Student: How does a nanobody hold on to a site that mixes acidic helices with greasy side chains and a lysine? The target is a bacterial antibiotic biosynthesis monooxygenase.

Target: MSQIAIIVEFQLEPGKQAQFEKLIRAHAERSLKEEKGCLRFEVLQAIDSDGSLIADCIWLTELYESAEAVKEHEDSPRMPILGEAIGSLVANKRLIKAAII

Starting nanobody: QVQLVESGGGLVQAGGSLRLACIASGRSISDFYVAWFRQAPGKEREFVAAISKYKGYTYYGESVKGRFTISRDNAKNTVYLQMNRLKPEDTAVYFCAALENPRFFPFKPGSFDFWGQGTQVTVSS

The two are predicted to dock like this:
């Protein structure tokens, strides 16, 4: 059974990062605490090649023990609630799903 | 690639019932978070009900809660919408929609990737 990585890049609306961080950090914390199959959930501030912050750009890196663990995460009743809460804060998102090889 | 075809629409008197079916082909319906939306003439599409792809959690729009029931039959590759105690306000074209990767999404038409062509439901007074 392959472990599954999820990477999400968020581009946020200007001035919304503090509010977004509060919501997404709570989501990360609950995912790690409540889902045995969620092995890693990190909230990252994007930086450029010189280490300077790239404003309004937040990344998530997630690791799940299996495809089934991802399905359980995606089914969570918290997911549509979070989607409503962050919808006006996010200008764009990109999601990558990959198996560990 | 999944194709969705709705059926079961028609004309019914107020207080009556209908069961809509959303039949999937090309892919298993169990790969998707599935929702019903409806659109009355001159209005935007409205969320009706949804069923999650793994555990089958169900969600309902406020105007249909307690009257409509969404369910899934993986063996028939079909999602159903049982509509009871129908009202004239339920008159609309009903659409089945599917979402493969349900991450950070509200129950809005823009969240869903695949759509059926719709089935007309008309409730007479």
């Amino acid at each position: 059974m392959s472990q599954i990585a999820i990477i999400v890049e968020f581009q946020l609306e200007p001035g919304k990062q503090a509010q977004f961080e509060k919501l997404i950090r709570a989501h990360a914390e609950r995912s790690l605490k409540e889902e045995k199959g969620c092995l890693r959930f990190e909230v990252l501030q994007a930086i450029d090649s010189d280490g300077s912050l790239i404003a309004d750009c937040i990344w998530l890196t997630e690791l799940y023990e299996s495809a089934e663990a991802v399905k359980e995460h995606e089914d969570s009743p918290r997911m549509p609630i979070l989607g409503e809460a962050i919808g006006s804060l996010v200008a764009n998102k990109r999601l990558i799903k990959a198996a560990i090889i | 690639q999944v194709q969705l075809v709705e059926s079961g629409g028609g004309l019914v008197q107020a207080g009556g019932s209908l069961r809509l079916a959303c039949i999937a082909s090309g892919r298993s319906i169990s790969d998707f978070y599935v929702a019903w939306f409806r659109q009355a003439p001159g209005k935007e599409r409205e969320f009706v009900a949804a069923i999650s792809k793994y555990k089958g959690y169900t969600y309902y729009g406020e105007s249909v809660k307690g009257r409509f029931t969404i369910s899934r039959d993986n063996a028939k590759n079909t999602v159903y919408l049982q509509m009871n105690r129908l009202k004239p306000e339920d008159t609309a074209v009903y659409f089945c929609a599917a979402l493969e990767n349900p991450r950070f999404f509200p129950f809005k038409p823009g969240s869903f990737d695949f759509w059926g062509q719709g089935t007309q439901v008309t409730v007479s007074s």

Tutor: It has to cover the greasy parts without burying charges that have no partner. All structures and binding effects here are computed estimates that experiments would have to confirm. Numbering is sequential along each chain, not by an antibody scheme.

At the start, the binder's CDR2 lies around the target's Asp75, while CDR3 reaches the hydrophobic residues. This design is the current lead, and each candidate is built on the lead and compared with it.

Student: Is the K55L candidate predicted to be a stronger binder?

Tutor: No, it is predicted to be far weaker, with no reliable pose. The binder's Lys55 in CDR2 makes a backbone hydrogen bond to the target's Asp75. Leucine has the same backbone, so that contact doesn't explain the loss.

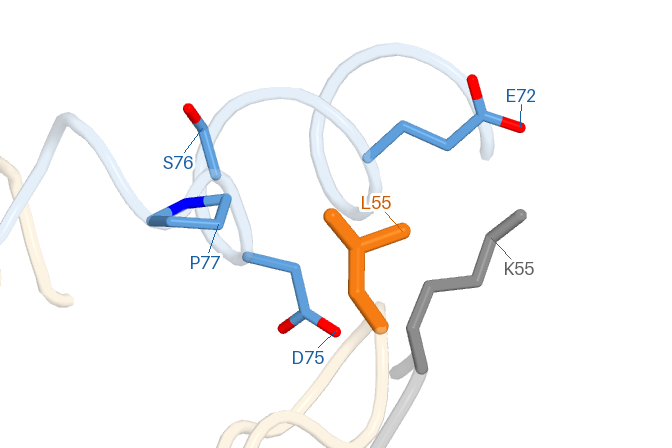
K55L laid onto the earlier pose near the target's Glu72, Asp75 and Pro77, with the old side chain gray, the new one orange and target residues blue. In every panel, a dashed line is a polar contact in that particular model; only those that persist from model to model count as bonds in the text.

Student: After R103N, is the binder expected to attach better?

Tutor: No, it is expected to attach much less well. Arg103 in CDR3 forms a salt bridge with the target's Glu62, lies against Ile6, Glu74 and Leu95, and makes a backbone hydrogen bond to Lys93. Asparagine is short and neutral, and in this loop it may not replace enough of that to settle the complex.

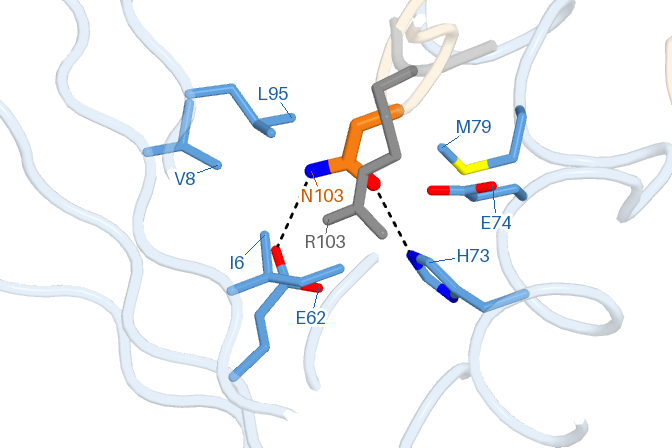
R103N near the target's Ile6, Glu62, Glu74 and Leu95.

Student: Suppose I claim that F104Q is a better binder in the model. Do you agree?

Tutor: I disagree; it is predicted to bind far worse. The binder's Phe104 nestles among the target's Val8, Phe10, Leu60, Leu82 and Ile86. Glutamine yields no dependable pose, probably because its amide would give up water there and find little to hydrogen-bond with.

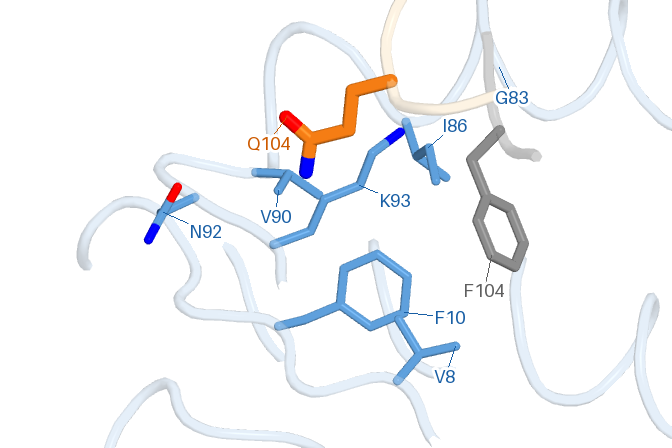
F104Q laid onto the earlier pose near the target's Val8, Phe10 and Ile86.

Student: Could Y57R, F104Y and P106L together weaken the predicted interaction?

Tutor: Yes, they likely weaken it greatly, and the placement becomes uncertain. In the lead, Tyr57 covers the target's Asp75 and Pro77, and Pro106 rests on Gly83 and Glu84. A hydroxyl at binder position 104 may suit the greasy pocket poorly, but no single swap can be blamed.

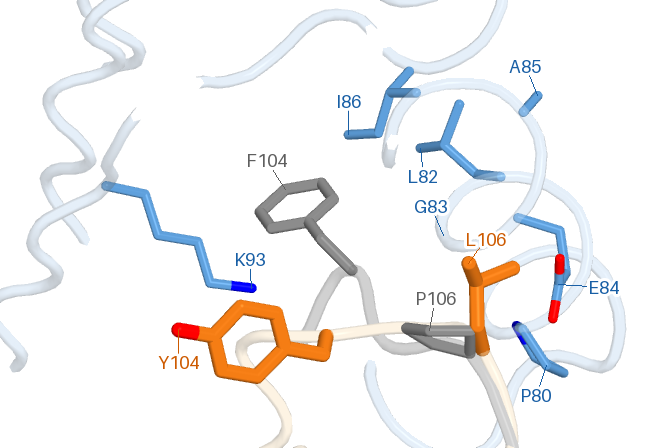
F104Y and P106L laid onto the earlier pose near the target's Leu82, Gly83, Glu84 and Ile86.

Student: What does Y54L do to the computed affinity?

Tutor: It lowers it. The binder's Tyr54 lies along the target's Lys71, Glu72 and Asp75, with a backbone hydrogen bond to Asp75. The leucine variant has no clear pose, which suggests that a broad ring with a polar tip suits this charged surface better than a branched hydrocarbon.

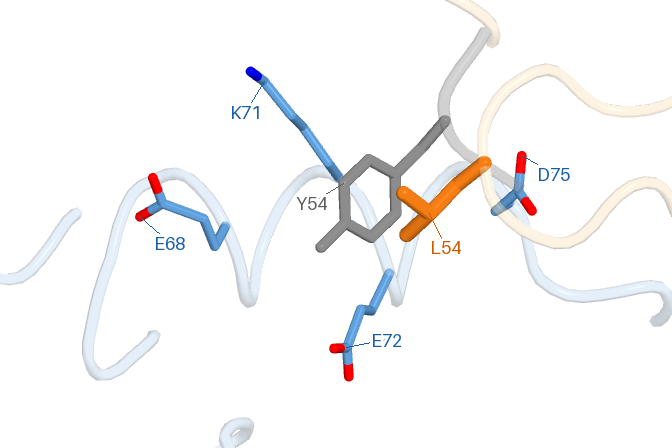
Y54L near the target's Glu68, Lys71, Glu72 and Asp75.

Student: Is a candidate with R103F, F104I and F105W predicted to bind more strongly?

Tutor: No, it is predicted to be weaker, and its position is unresolved. It gives up the charge that pairs with the target's Glu62, removes the ring from the pocket, and enlarges the binder's Phe105, which only grazes the target's Met79, Pro80 and Gly83. These effects can't be separated.

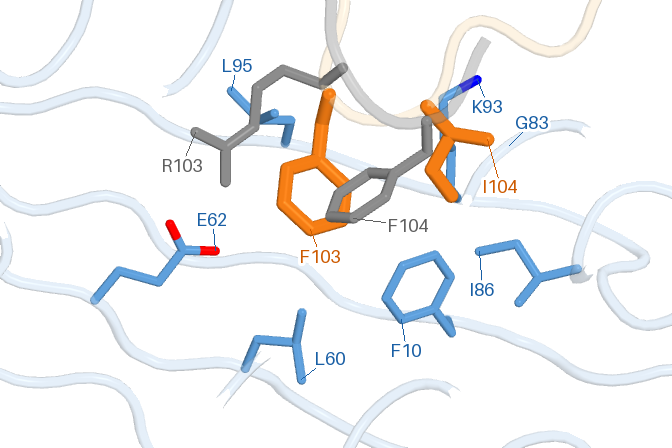
R103F and F104I near the target's Phe10, Leu60, Glu62 and Leu95.

Student: Would you expect better attachment after R103Y?

Tutor: No, the prediction is about as before, so the lead stays. Tyrosine loses the salt bridge but lies against the target's His73, Met79 and Leu95 and keeps the backbone bond to Lys93. The binder's Phe107 gains a backbone hydrogen bond to the target's Glu84, while Tyr54 loses touch with Glu72. The salt bridge appears replaceable.

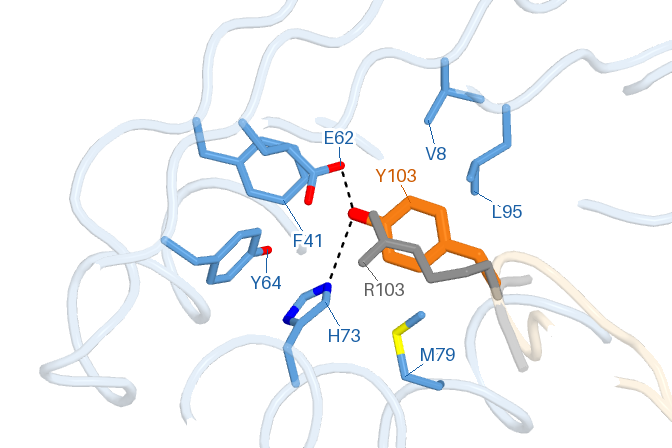
R103Y near the target's Glu62, His73, Met79 and Leu95.

Student: My claim is that P106S beats the current lead in predicted binding. Agree or disagree?

Tutor: Agree, it is predicted to bind better and becomes the current lead. Serine keeps proline's contact with the target's Glu84 but leaves Gly83, and the binder's Phe105 now presses against the target's Met79. Removing proline's ring may let CDR3 settle more comfortably.

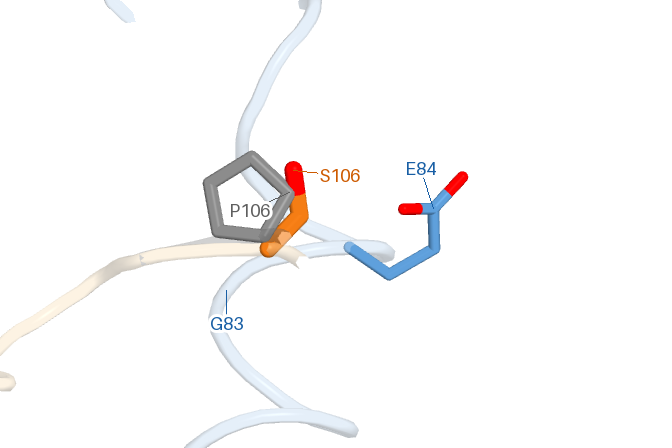
P106S beside the target's Gly83 and Glu84.

Student: Could F105G weaken the modelled interaction?

Tutor: Yes, it likely weakens it sharply, leaving no trustworthy pose. The binder's Phe105 now covers the target's Met79 and Pro80. Glycine offers them no side chain and may also make the loop too floppy.

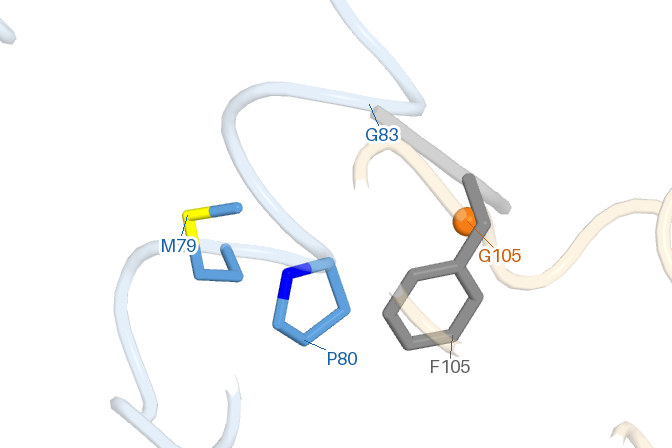
F105G near the target's Met79, Pro80 and Gly83.

Student: What does Y54R do to the predicted affinity?

Tutor: It lowers it a great deal, and the pose is uncertain. The target's Glu72 and Asp75 might seem to invite arginine, but Lys71 is there too. Taken with the leucine result, this suggests that the tyrosine's shape matters more than an added charge.

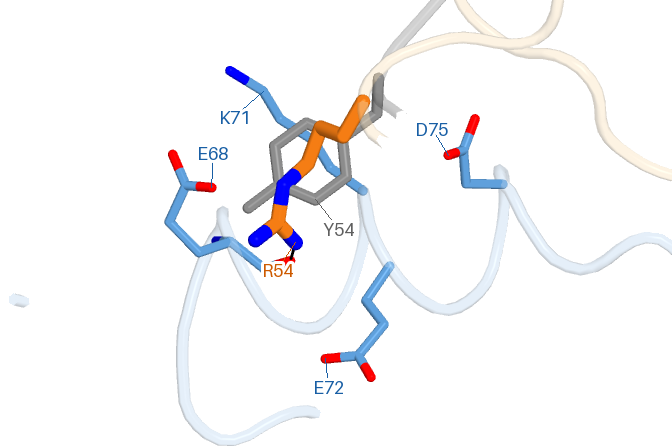
Y54R near the target's Glu68, Lys71, Glu72 and Asp75.

Student: With Ser106 in place, is the R103N candidate predicted to be stronger?

Tutor: Yes, it is predicted to be stronger, and it takes over as the current lead. Asparagine gives up the target's Glu62, Ile6 and Glu74, keeps Leu95, and restores the backbone bond to Lys93 that arginine lacks in the Ser106 design. The binder's Phe104 reaches the target's Ile24, and Tyr33 in CDR1 hydrogen-bonds to the backbone of the target's Asp75.

Only P106S separates this from the earlier R103N candidate, so the swap's value seems to depend on how the loop sits.

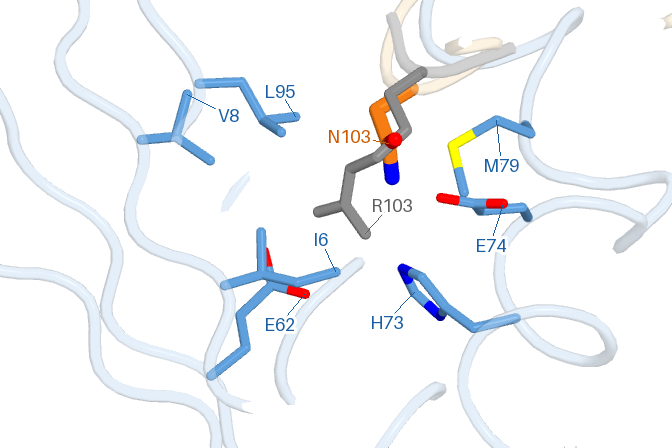
R103N near the target's Glu62, Glu74, Met79 and Leu95.

Student: Should the binder attach better in the model after Y59M?

Tutor: No, it is predicted to attach far less well. Methionine touches the target's Pro80 as tyrosine does, and the binder's Ser52 gains packing against the target's Asp75, though Tyr33 loses its hydrogen bond. A flat ring may seat CDR2 better, but these small shifts don't fully explain so large a drop.

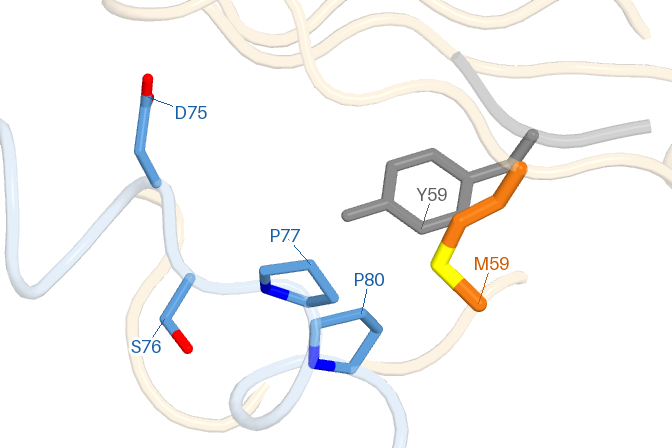
Y59M near the target's Asp75, Pro77 and Pro80.

Student: Say I claim that F105R is the better predicted binder. Do you agree?

Tutor: I disagree; it is predicted to bind worse. Arginine loses the ring's contact with the target's Met79 and Pro80 and brings a positive charge close to Lys93. The binder's Asn103 picks up contact with the target's Glu74, apparently too little to compensate. As with glycine, losing the hydrophobic cover seems costly.

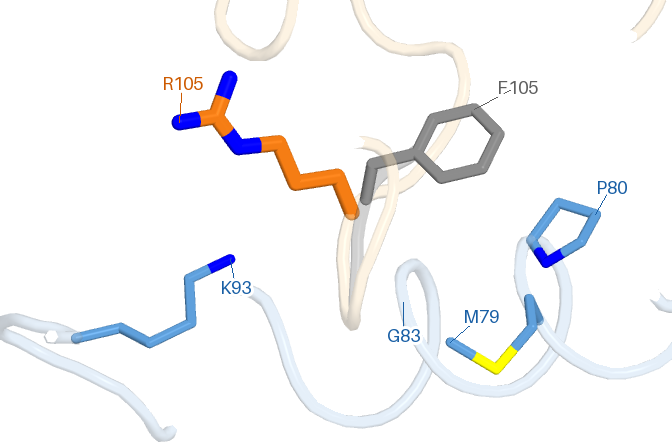
F105R near the target's Met79, Pro80 and Lys93.

Student: Could Y57F, Y59R and S106T together weaken the computed interaction?

Tutor: Yes, probably by a lot, and no convincing pose emerges. They remove a hydroxyl near the target's Asp75 and Pro77, replace the ring on Pro80 with a charge, and add a branch beside Glu84. Losing the binder's Tyr59 echoes the methionine result, but any of these could contribute.

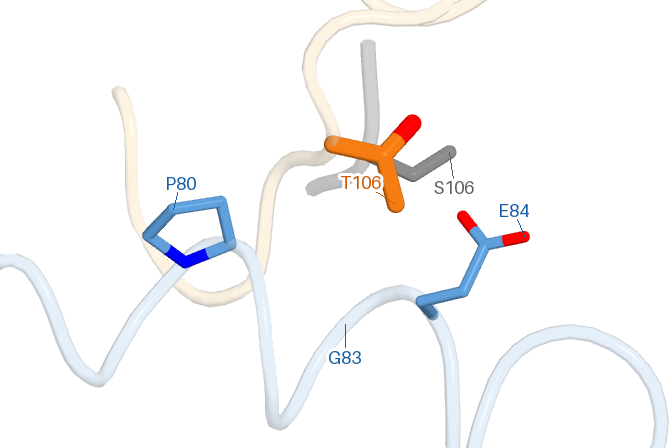
S106T near the target's Pro80, Gly83 and Glu84.

Student: What do K53P, E100Q and N101D do to the predicted affinity?

Tutor: They raise it, and all three carry forward into the current lead. The binder's Asp101 forms a salt bridge with the target's Lys93, where asparagine only brushed Glu74 and Lys97. Pro53 gives up lysine's salt bridge to the target's Glu74 and backbone bond to Asp75, but removes a like charge near Lys97. Binder position 100 makes no lasting contact either way.

The binder's Tyr54 also gains a hydrogen bond and packing with the target's Glu68, and Asn103 hydrogen-bonds to Glu74. Better charge matching is plausible, though no swap earns the credit alone.

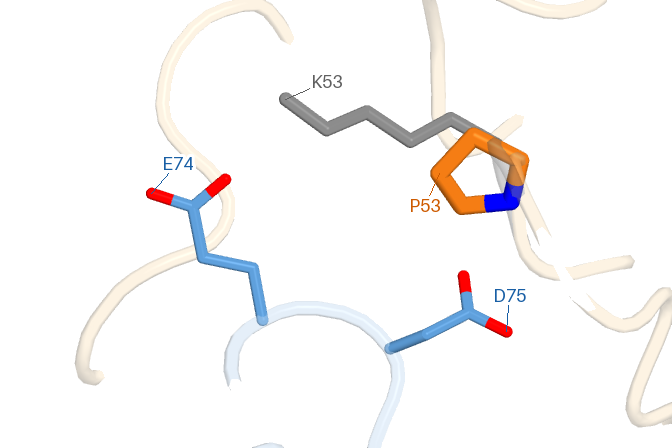
K53P beside the target's Glu74 and Asp75.

Student: Is the candidate with S52Y, K55Y and N103V predicted to be stronger?

Tutor: No, it is predicted to be far weaker, without a settled pose. The binder's small Ser52 hydrogen-bonds to the target's Asp75, as does Lys55 through the backbone, and tyrosines could crowd that spot. Valine also can't reproduce Asn103's side-chain bond to the target's Glu74. Which matters most is unknown.

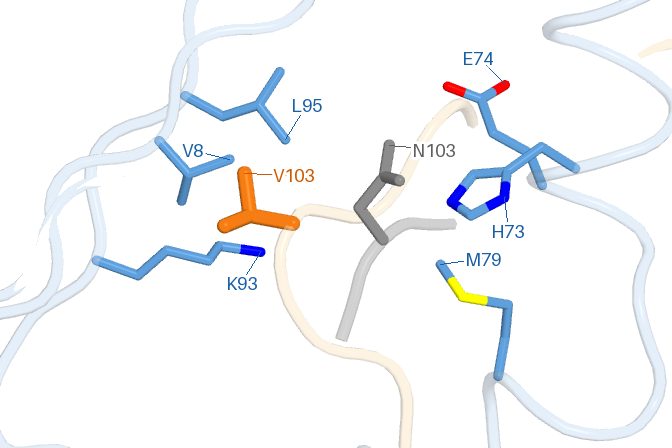
N103V laid onto the earlier pose near the target's Glu74, Met79, Lys93 and Leu95.

Student: Which design is best overall?

Tutor: The one carrying K53P, E100Q, N101D, R103N and P106S. It is predicted to bind far better than the start, and its interface is modelled with confidence.

Final nanobody: QVQLVESGGGLVQAGGSLRLACIASGRSISDFYVAWFRQAPGKEREFVAAISPYKGYTYYGESVKGRFTISRDNAKNTVYLQMNRLKPEDTAVYFCAALQDPNFFSFKPGSFDFWGQGTQVTVSS

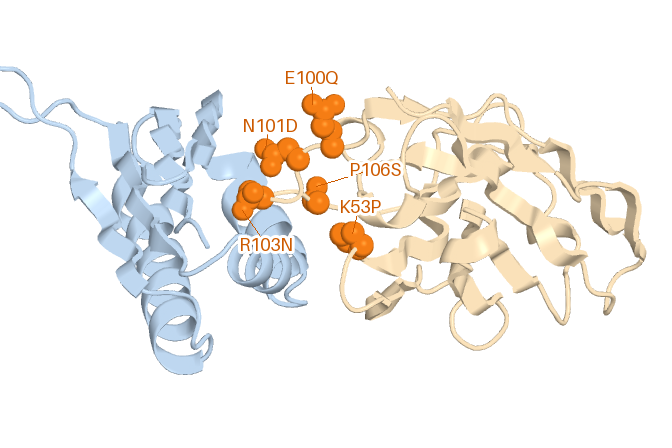
The whole final complex, with the target pale blue, the binder pale orange and side chains that differ from the start as orange spheres.

Student: So what does this target want from a binder?

Tutor: The predictions favor phenylalanine at binder position 104, filling the pocket around the target's Val8, Phe10, Leu60 and Ile86. They favor rings at binder positions 59 and 105 over the target's Pro80, where Phe107 also rests, and tyrosine at 54 along the charged helix. The binder's Tyr33, Ser52, Lys55 and Tyr57 surround the target's Asp75 throughout the final interface.

In CDR3 they favor serine at 106 and, with it, asparagine at 103. An aspartate at 101 facing the target's Lys93 belongs to the best combination, though its separate contribution is unknown. They argue against a polar group in the pocket, a positive charge beside Lys93, and replacing the rings at binder positions 54, 59 or 105 with non-aromatic residues.